The target is an LVIVD repeat-containing protein from Flavobacteriaceae.

Target sequence: MKKPTYKVILLLMTLLLNACIWNTVDDDIIEPGFQQPQQYEAVTMLISEFENSTALLPAEPITETGKIYVKDGFLFINRPNKGFHVFDNSNPSAPVNLAFLKVLGSSDLSIKNEVLYINNATDLIAVKPNFANNTIEITKRISNTFPELAPPNNCCYHNTPANEIIINWILTE

Starting minibinder sequence: MRRKLRSAKNPYEIKYGVIKVGMELVYDDDDDPDIEYEGRIIRILVDVDDPNVIYFLVDDNGEEAVIRINFA

A model of the two together, with the target as the first chain:
């Protein structure tokens, strides 16, 4: 039968007192920031660069997927905040990946009379793509149609300078 | 000409990326292309003979539809 010495008891009591002292931060939840494991940072760019960033790029592999659109012999697959993969689906047995339509801050698309209507961050744009020569025409831009792009779960805030625009939110490490 | 279908793994890999239950799918009314529907994918079925032919069961507030897409 072993009896602890007073030194061992005193050391254990000192450790317990230190643990209790650290409990003084219990006023806040003591998950040290871990209730927010998905903290996000804003990605911004100059508005002048943003307004000139829409382009028709070569077809890319699909990586992240947003909404899928099956409309008028096309298949569109959103890449959230980046643009849309575009497929010719006029022959459903042999669809063809035509291009990637880069539209920063985009999540939604509609089409009417061969014109694409897309959210471009805070703006609504009307786009006429030309897949034969890989060009686009932006026929209309209506600025500030939509709120500033929000982070997932509305977790976060960014003080955006007047000459910049938020185009994405990315997880911090 | 009855197709044999199987339940897809979730998520399901295709040539171009990954599809999964819970994604949203926008499609046209059968009769009027100016009328759009948006459904949430609740089930993914694959043609047994062609892994690129996908049948999505989508739900829009209790209204179900089946949408066929070939990702070949």
């Amino acid at each position: 039968m072993k009896k602890p010495t007073y030194k061992v008891i005193l050391l254990l009591m000192t450790l317990l007192l230190n643990a209790c002292i650290w409990n003084t931060v219990d006023d806040d939840i003591i998950e040290p920031g871990f209730q927010q494991p998905q903290q996000y940072e804003a990605v911004t760019m100059l508005i002048s660069e943003f307004e000139n960033s829409t382009a028709l790029l070569p077809a890319e592999p699909i990586t992240e997927t947003g909404k899928i659109y099956v409309k008028d012999g096309f298949l569109f697959i959103n890449r959230p905040n980046k643009g849309f993969h575009v497929f010719d689906n006029s022959n459903p047995s042999a669809p063809v990946n035509l291009a990637f339509l880069k539209v920063l801050g985009s999540s939604d698309l509609s089409i009417k009379n061969e014109v694409l209507y897309i959210n471009n961050a805070t703006d609504l744009i009307a786009v006429k793509p030309n897949f034969a020569n890989n060009t686009i025409e932006i026929t209309k831009r209506i600025s500030n149609t939509f709120p500033e792009l929000a982070p997932p779960n509305n977790c976060c805030y960014h003080n955006t300078p007047a000459n910049e625009i938020i185009i994405n939110w990315i997880l911090t490490e | 000409m009855r197709r044999k279908l199987r339940s897809a793994k979730n998520p399901y890999e295709i040539k171009y990326g990954v599809i999964k239950v819970g994604m949203e799918l926008v499609y046209d009314d059968d009769d009027d292309p100016d009328i759009e529907y948006e459904g949430r994918i609740i089930r993914i079925l694959v043609d047994v003979d062609d892994p690129n032919v996908i049948y999505f069961l989508v739900d829009d507030n209790g209204e179900e539809a089946v949408i066929r897409i070939n990702f070949a």

Every structure and outcome here is a computed prediction, untested by experiment.

What does V26→W do to the starting binder? It is expected to hurt badly. V26 pairs its backbone with target I68 and V70, strand to strand, and rests against target Y69. The mutant has no reliable predicted placement, perhaps because tryptophan is too bulky to let the strands meet.

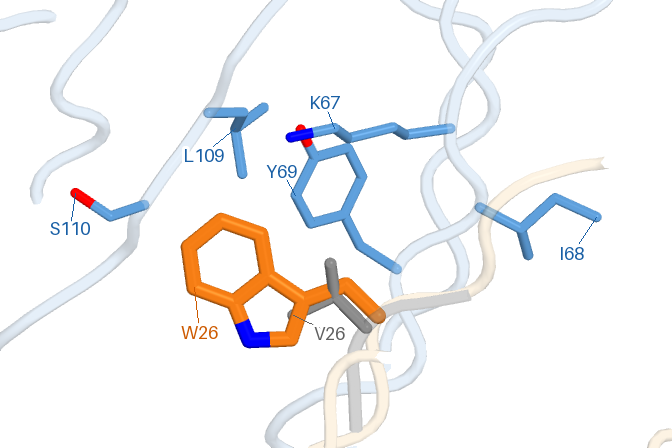
V26→W near target K67, I68 and Y69, with the old side chain gray, the new one orange and target residues blue. Throughout, dashed lines are the polar contacts of just the one model drawn; only those that persist from model to model count as bonds in the text.

How does the binder fare with I19→Y? No real change is expected, so the starting design remains the incumbent, the best so far. I19 only grazes target I68, whereas tyrosine lies against both T65 and I68. However, binder Y16 loses its hold on target I62 and F87, which may cancel the gain.

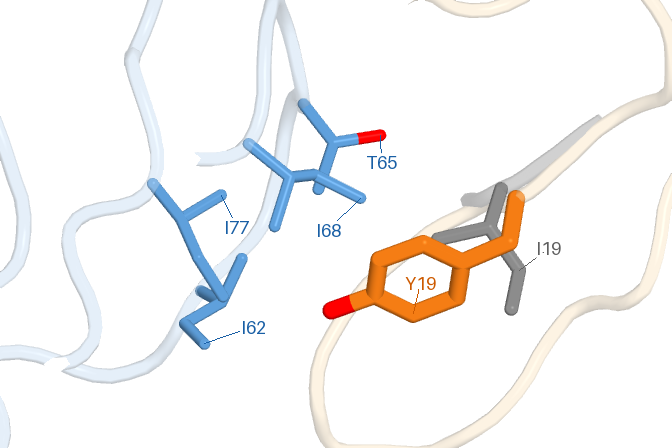
I19→Y with target I62, T65, I68 and I77.

What if the binder takes D28→S, E36→W and A72→L together? A large setback is predicted. D28 and E36 both form salt bridges with target K71, while A72 just brushes target P95. The mutant cannot be placed with confidence. Removing both acidic partners of the lysine is a plausible cause, though no substitution is tested alone.

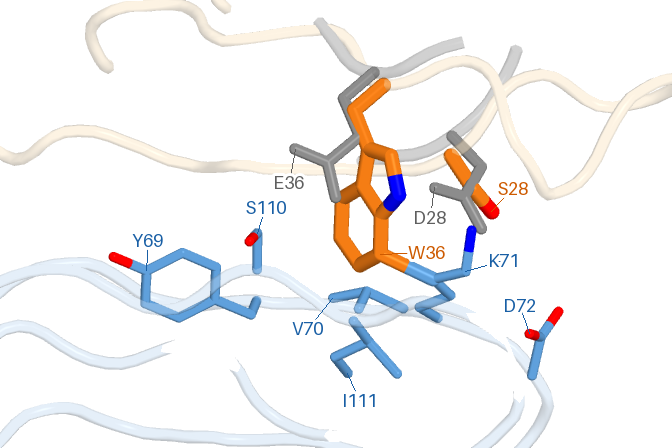
D28→S and E36→W near target Y69, V70, K71 and D72.

Do P33→D, E38→S and F71→L help or hurt? Together they are expected to hurt. In the incumbent, P33 sits at the fringe of target K71 and D72, E38 forms a salt bridge with target K67, and F71 leans on target L75. The mutant's contacts are uncertain, but the missing bridge or a new acid near target D72 could contribute.

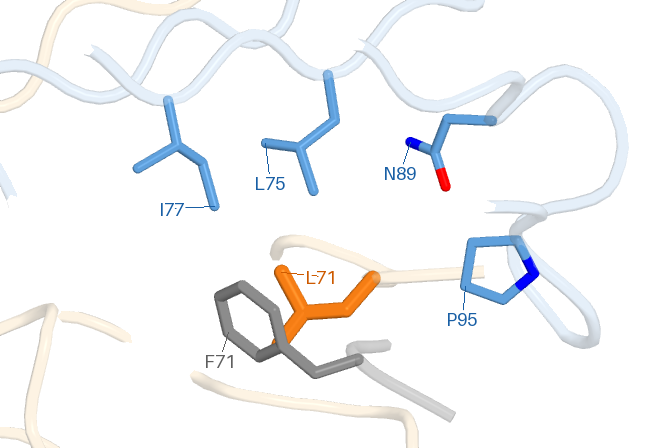
F71→L among target L75, I77, N89 and P95.

What comes of combining I14→T, D50→N and F71→L? The set is expected to help, and this mutant becomes the incumbent. L71 keeps the contact with target L75 and adds F87, N50 lightly touches target S93, and position 14 has no lasting contact before or after.

Elsewhere, binder Y16 gains a hydrogen bond to the backbone of target P95, and binder L25 and F56 settle against target V70 and I68, respectively. Binder I69 eases away from target V70, and binder N70 lets go of target S93. Leucine may fit this hydrophobic patch better, but the credit belongs to the set.

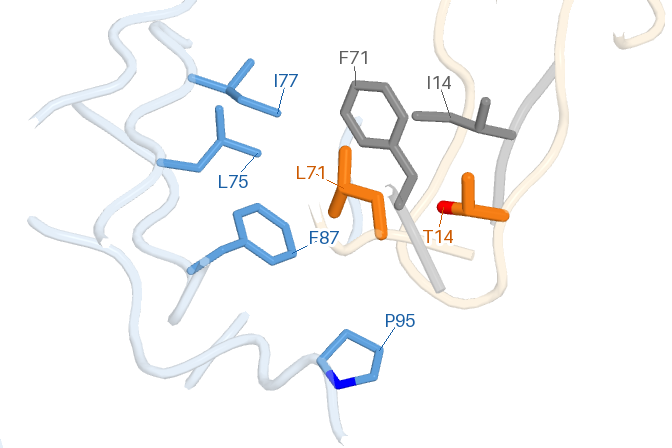
F71→L and I14→T, with target L75, I77, F87 and P95.

How do N52→H, I69→S and L71→M affect this incumbent? They are predicted to hurt. H52 loses the asparagine's faint contact with target P92 and S93. S69 still skims target L75 and N89 but no longer V70, and M71 keeps target L75 while trading F87 for I77. A poorer hydrophobic fit may be responsible.

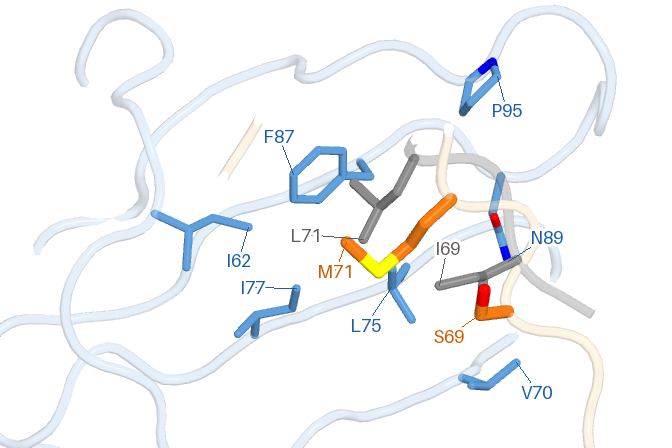
L71→M and I69→S near target V70, L75, I77, F87 and N89.

What about I69→M alone? Expect it to hurt a great deal. Binder I69 makes only glancing contact with target V70, L75 and N89, yet methionine leaves no trustworthy model of the complex. Such light contacts do not explain so large an effect, though a longer side chain may lack room.

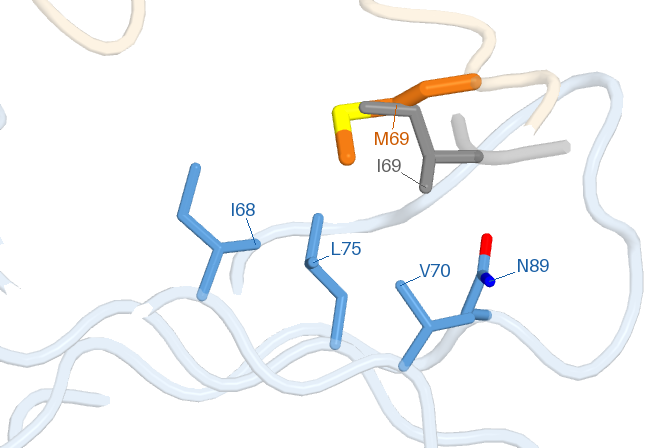
I69→M beside target I68, V70, L75 and N89.

How does the binder respond to V26→G? The prediction is that it hurts severely. Glycine could in principle keep the backbone hydrogen bonds to target I68 and V70, but it is flexible and has no side chain to lay against target Y69. No dependable arrangement emerges. Taken with the tryptophan result, this suggests a need for a medium-sized residue that favors a strand.

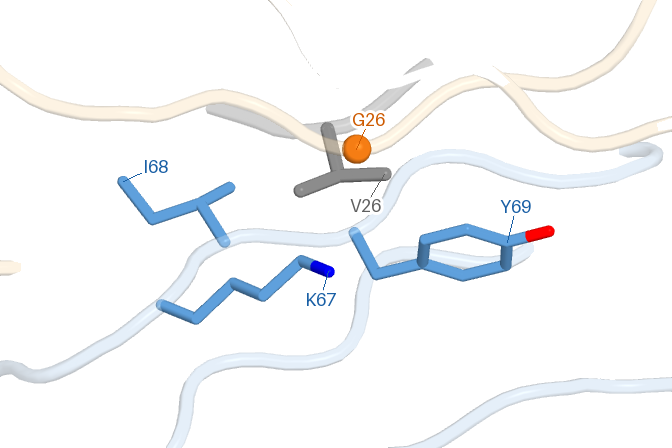
V26→G opposite target K67, I68 and Y69.

What follows from G17→Y, V18→F and L25→D? This trio is expected to hurt greatly. G17 and V18 lie at the edge of target I62, with V18 also near T65, while L25 nestles against target I68 and V70. Where the mutant sits is unclear. A charge facing those hydrophobic residues is a likely cost, although the two new rings could also crowd the interface.

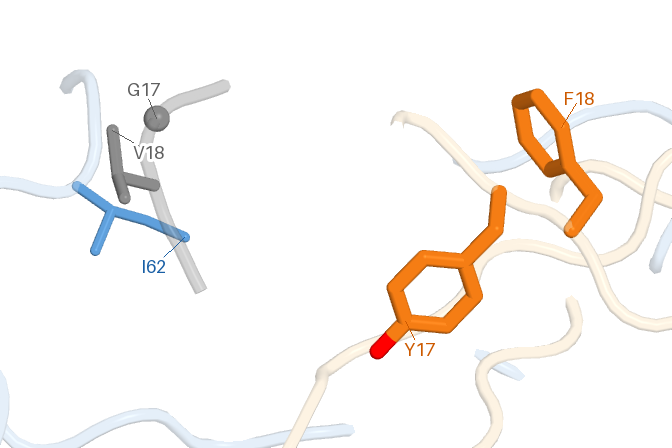
V18→F and G17→Y near target I62.

Does I69→K change the binder's prospects? Yes, it is predicted to hurt sharply. Isoleucine's light contacts with target V70, L75 and N89 give way to an unresolved interface. Lysine is both long and charged, and either trait could be unwelcome in this mostly nonpolar spot.

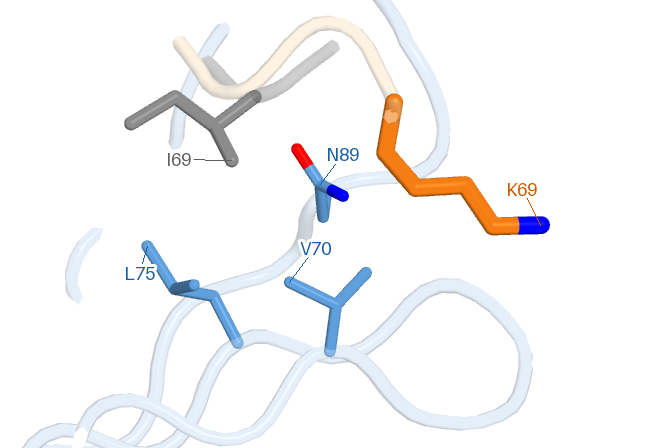
I69→K with target V70, L75 and N89.

Where do A8→V, M23→D and I69→L leave the design? Far behind the incumbent, as they are expected to hurt heavily. A8 has no regular target contact, M23 lies against target T65 and I68, and I69 touches the target only lightly. The mutant finds no convincing position. Aspartate probably suits target I68 poorly, but the leucine may share the blame.

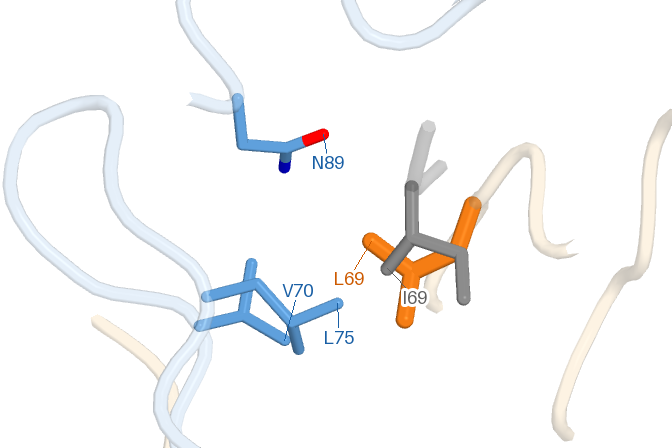
I69→L next to target V70, L75 and N89.

What is the effect of E24→K, D28→N and N50→I? The combination is expected to hurt. K24 keeps the backbone bond to target I68 and the contact with K67, but now sets one positive charge beside another. N28 gives up the salt bridge to target K71, and I50 loses a slight touch on target S93. Binder I69 moves onto target V70, while binder F56 leaves target I68 and binder N70 loses its hydrogen bonds to target N89. Poorer charge pairing is a reasonable explanation.

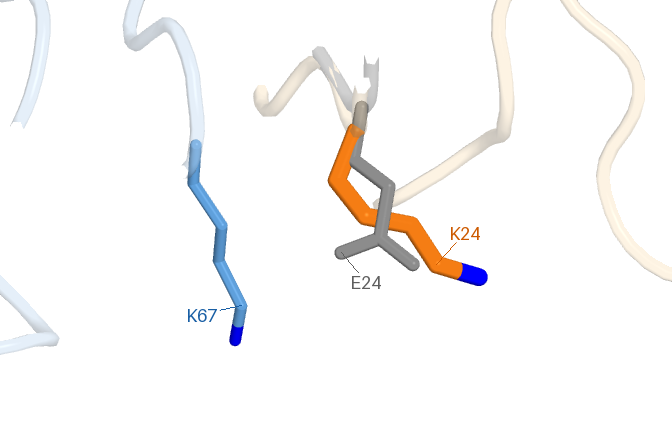
E24→K beside target K67.

What happens with Y16→F in the binder? It is expected to help, and the mutant takes over as incumbent. Removing the hydroxyl costs the hydrogen bond to the backbone of target P95. The residue keeps its backbone bond to target I62 and its contacts with F87 and N97, and now also rests on P95 and V96. Closer nonpolar contact appears to be worth more here than the hydroxyl's bond.

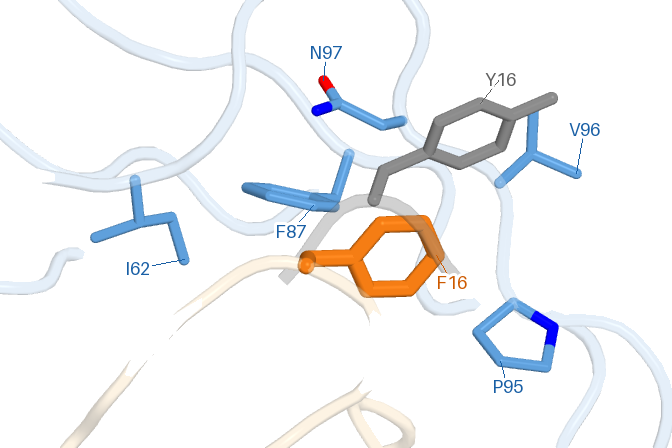
Y16→F among target I62, F87, P95, V96 and N97.

How does a mutant with D47→N, A65→G and R68→V compare? These substitutions are predicted to hurt markedly. Binder D47 and A65 have no persistent target contact, and R68 scarcely reaches target N89. The mutant's placement is unreliable, and the old contacts do not say why. An effect on the binder's own fold is possible.

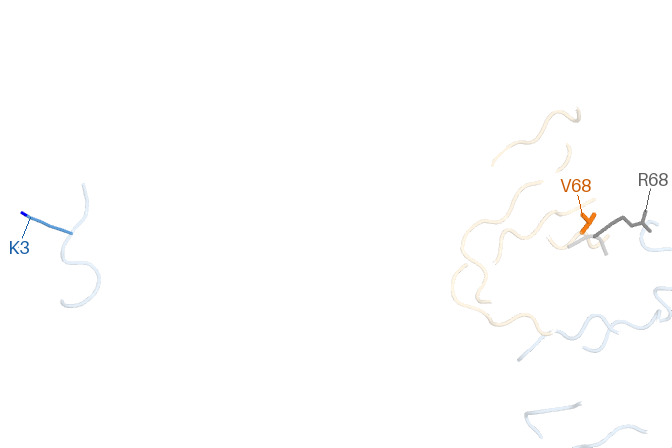
R68→V with target K3.

And what does I69→V do? The substitution is expected to help, making this mutant the incumbent. Valine brushes the same target residues as isoleucine: V70, L75 and N89. The new contacts arise at binder N52, which hydrogen-bonds to the backbone of target P92 and meets P95. A smaller side chain that stays hydrophobic and β-branched may let the binder seat more closely.

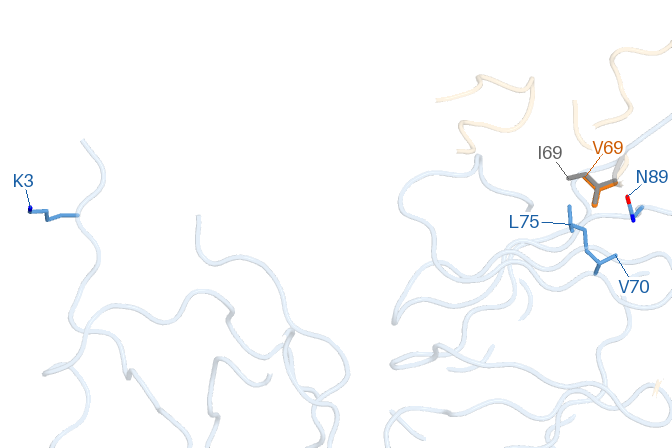
I69→V near target K3, V70, L75 and N89.

That mutant is the best design overall. It carries I14→T, Y16→F, D50→N, I69→V and F71→L, which together are expected to help greatly relative to the start, and its interface is predicted with confidence.

Final sequence: MRRKLRSAKNPYETKFGVIKVGMELVYDDDDDPDIEYEGRIIRILVDVDNPNVIYFLVDDNGEEAVIRVNLA

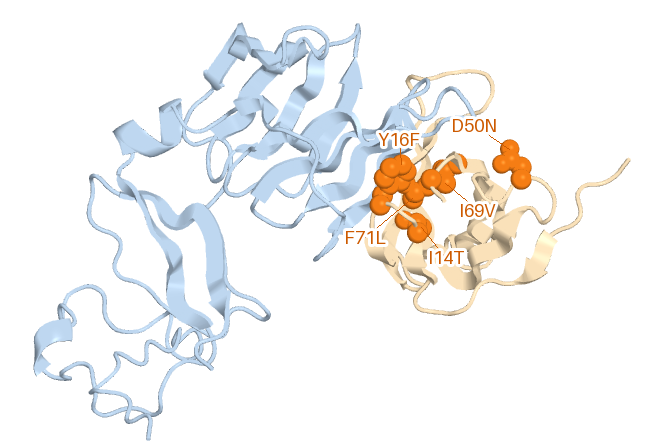
The final complex, with the target pale blue, the binder pale orange and side chains that differ from the start as orange spheres.

The predictions favor a binder that lays a strand along target K67 to K71, with backbone hydrogen bonds from binder positions 24 and 26. Valine suits position 26, and hydrophobic M23, L25 and F56 cover target I68, with L25 also reaching V70. Acidic side chains meet the target's lysines: binder E24 and E38 pair with K67, D28 and E36 with K71, and D34 with K112.

Beside that strand, the predictions favor phenylalanine at binder position 16, against target F87 and P95 to N97, and valine at binder position 69. Leucine at 71 fits against target L75 and F87, though it is never tested alone. Binder N52 and N70 supply hydrogen bonds to the target loop at P92 and N89.

The clearest things to avoid in the binder are tryptophan or glycine at 26 and methionine or lysine at 69. On the weaker evidence of combined substitutions, the predictions also discourage aspartate at 23 or 25 and removal of the acids facing target K67 and K71.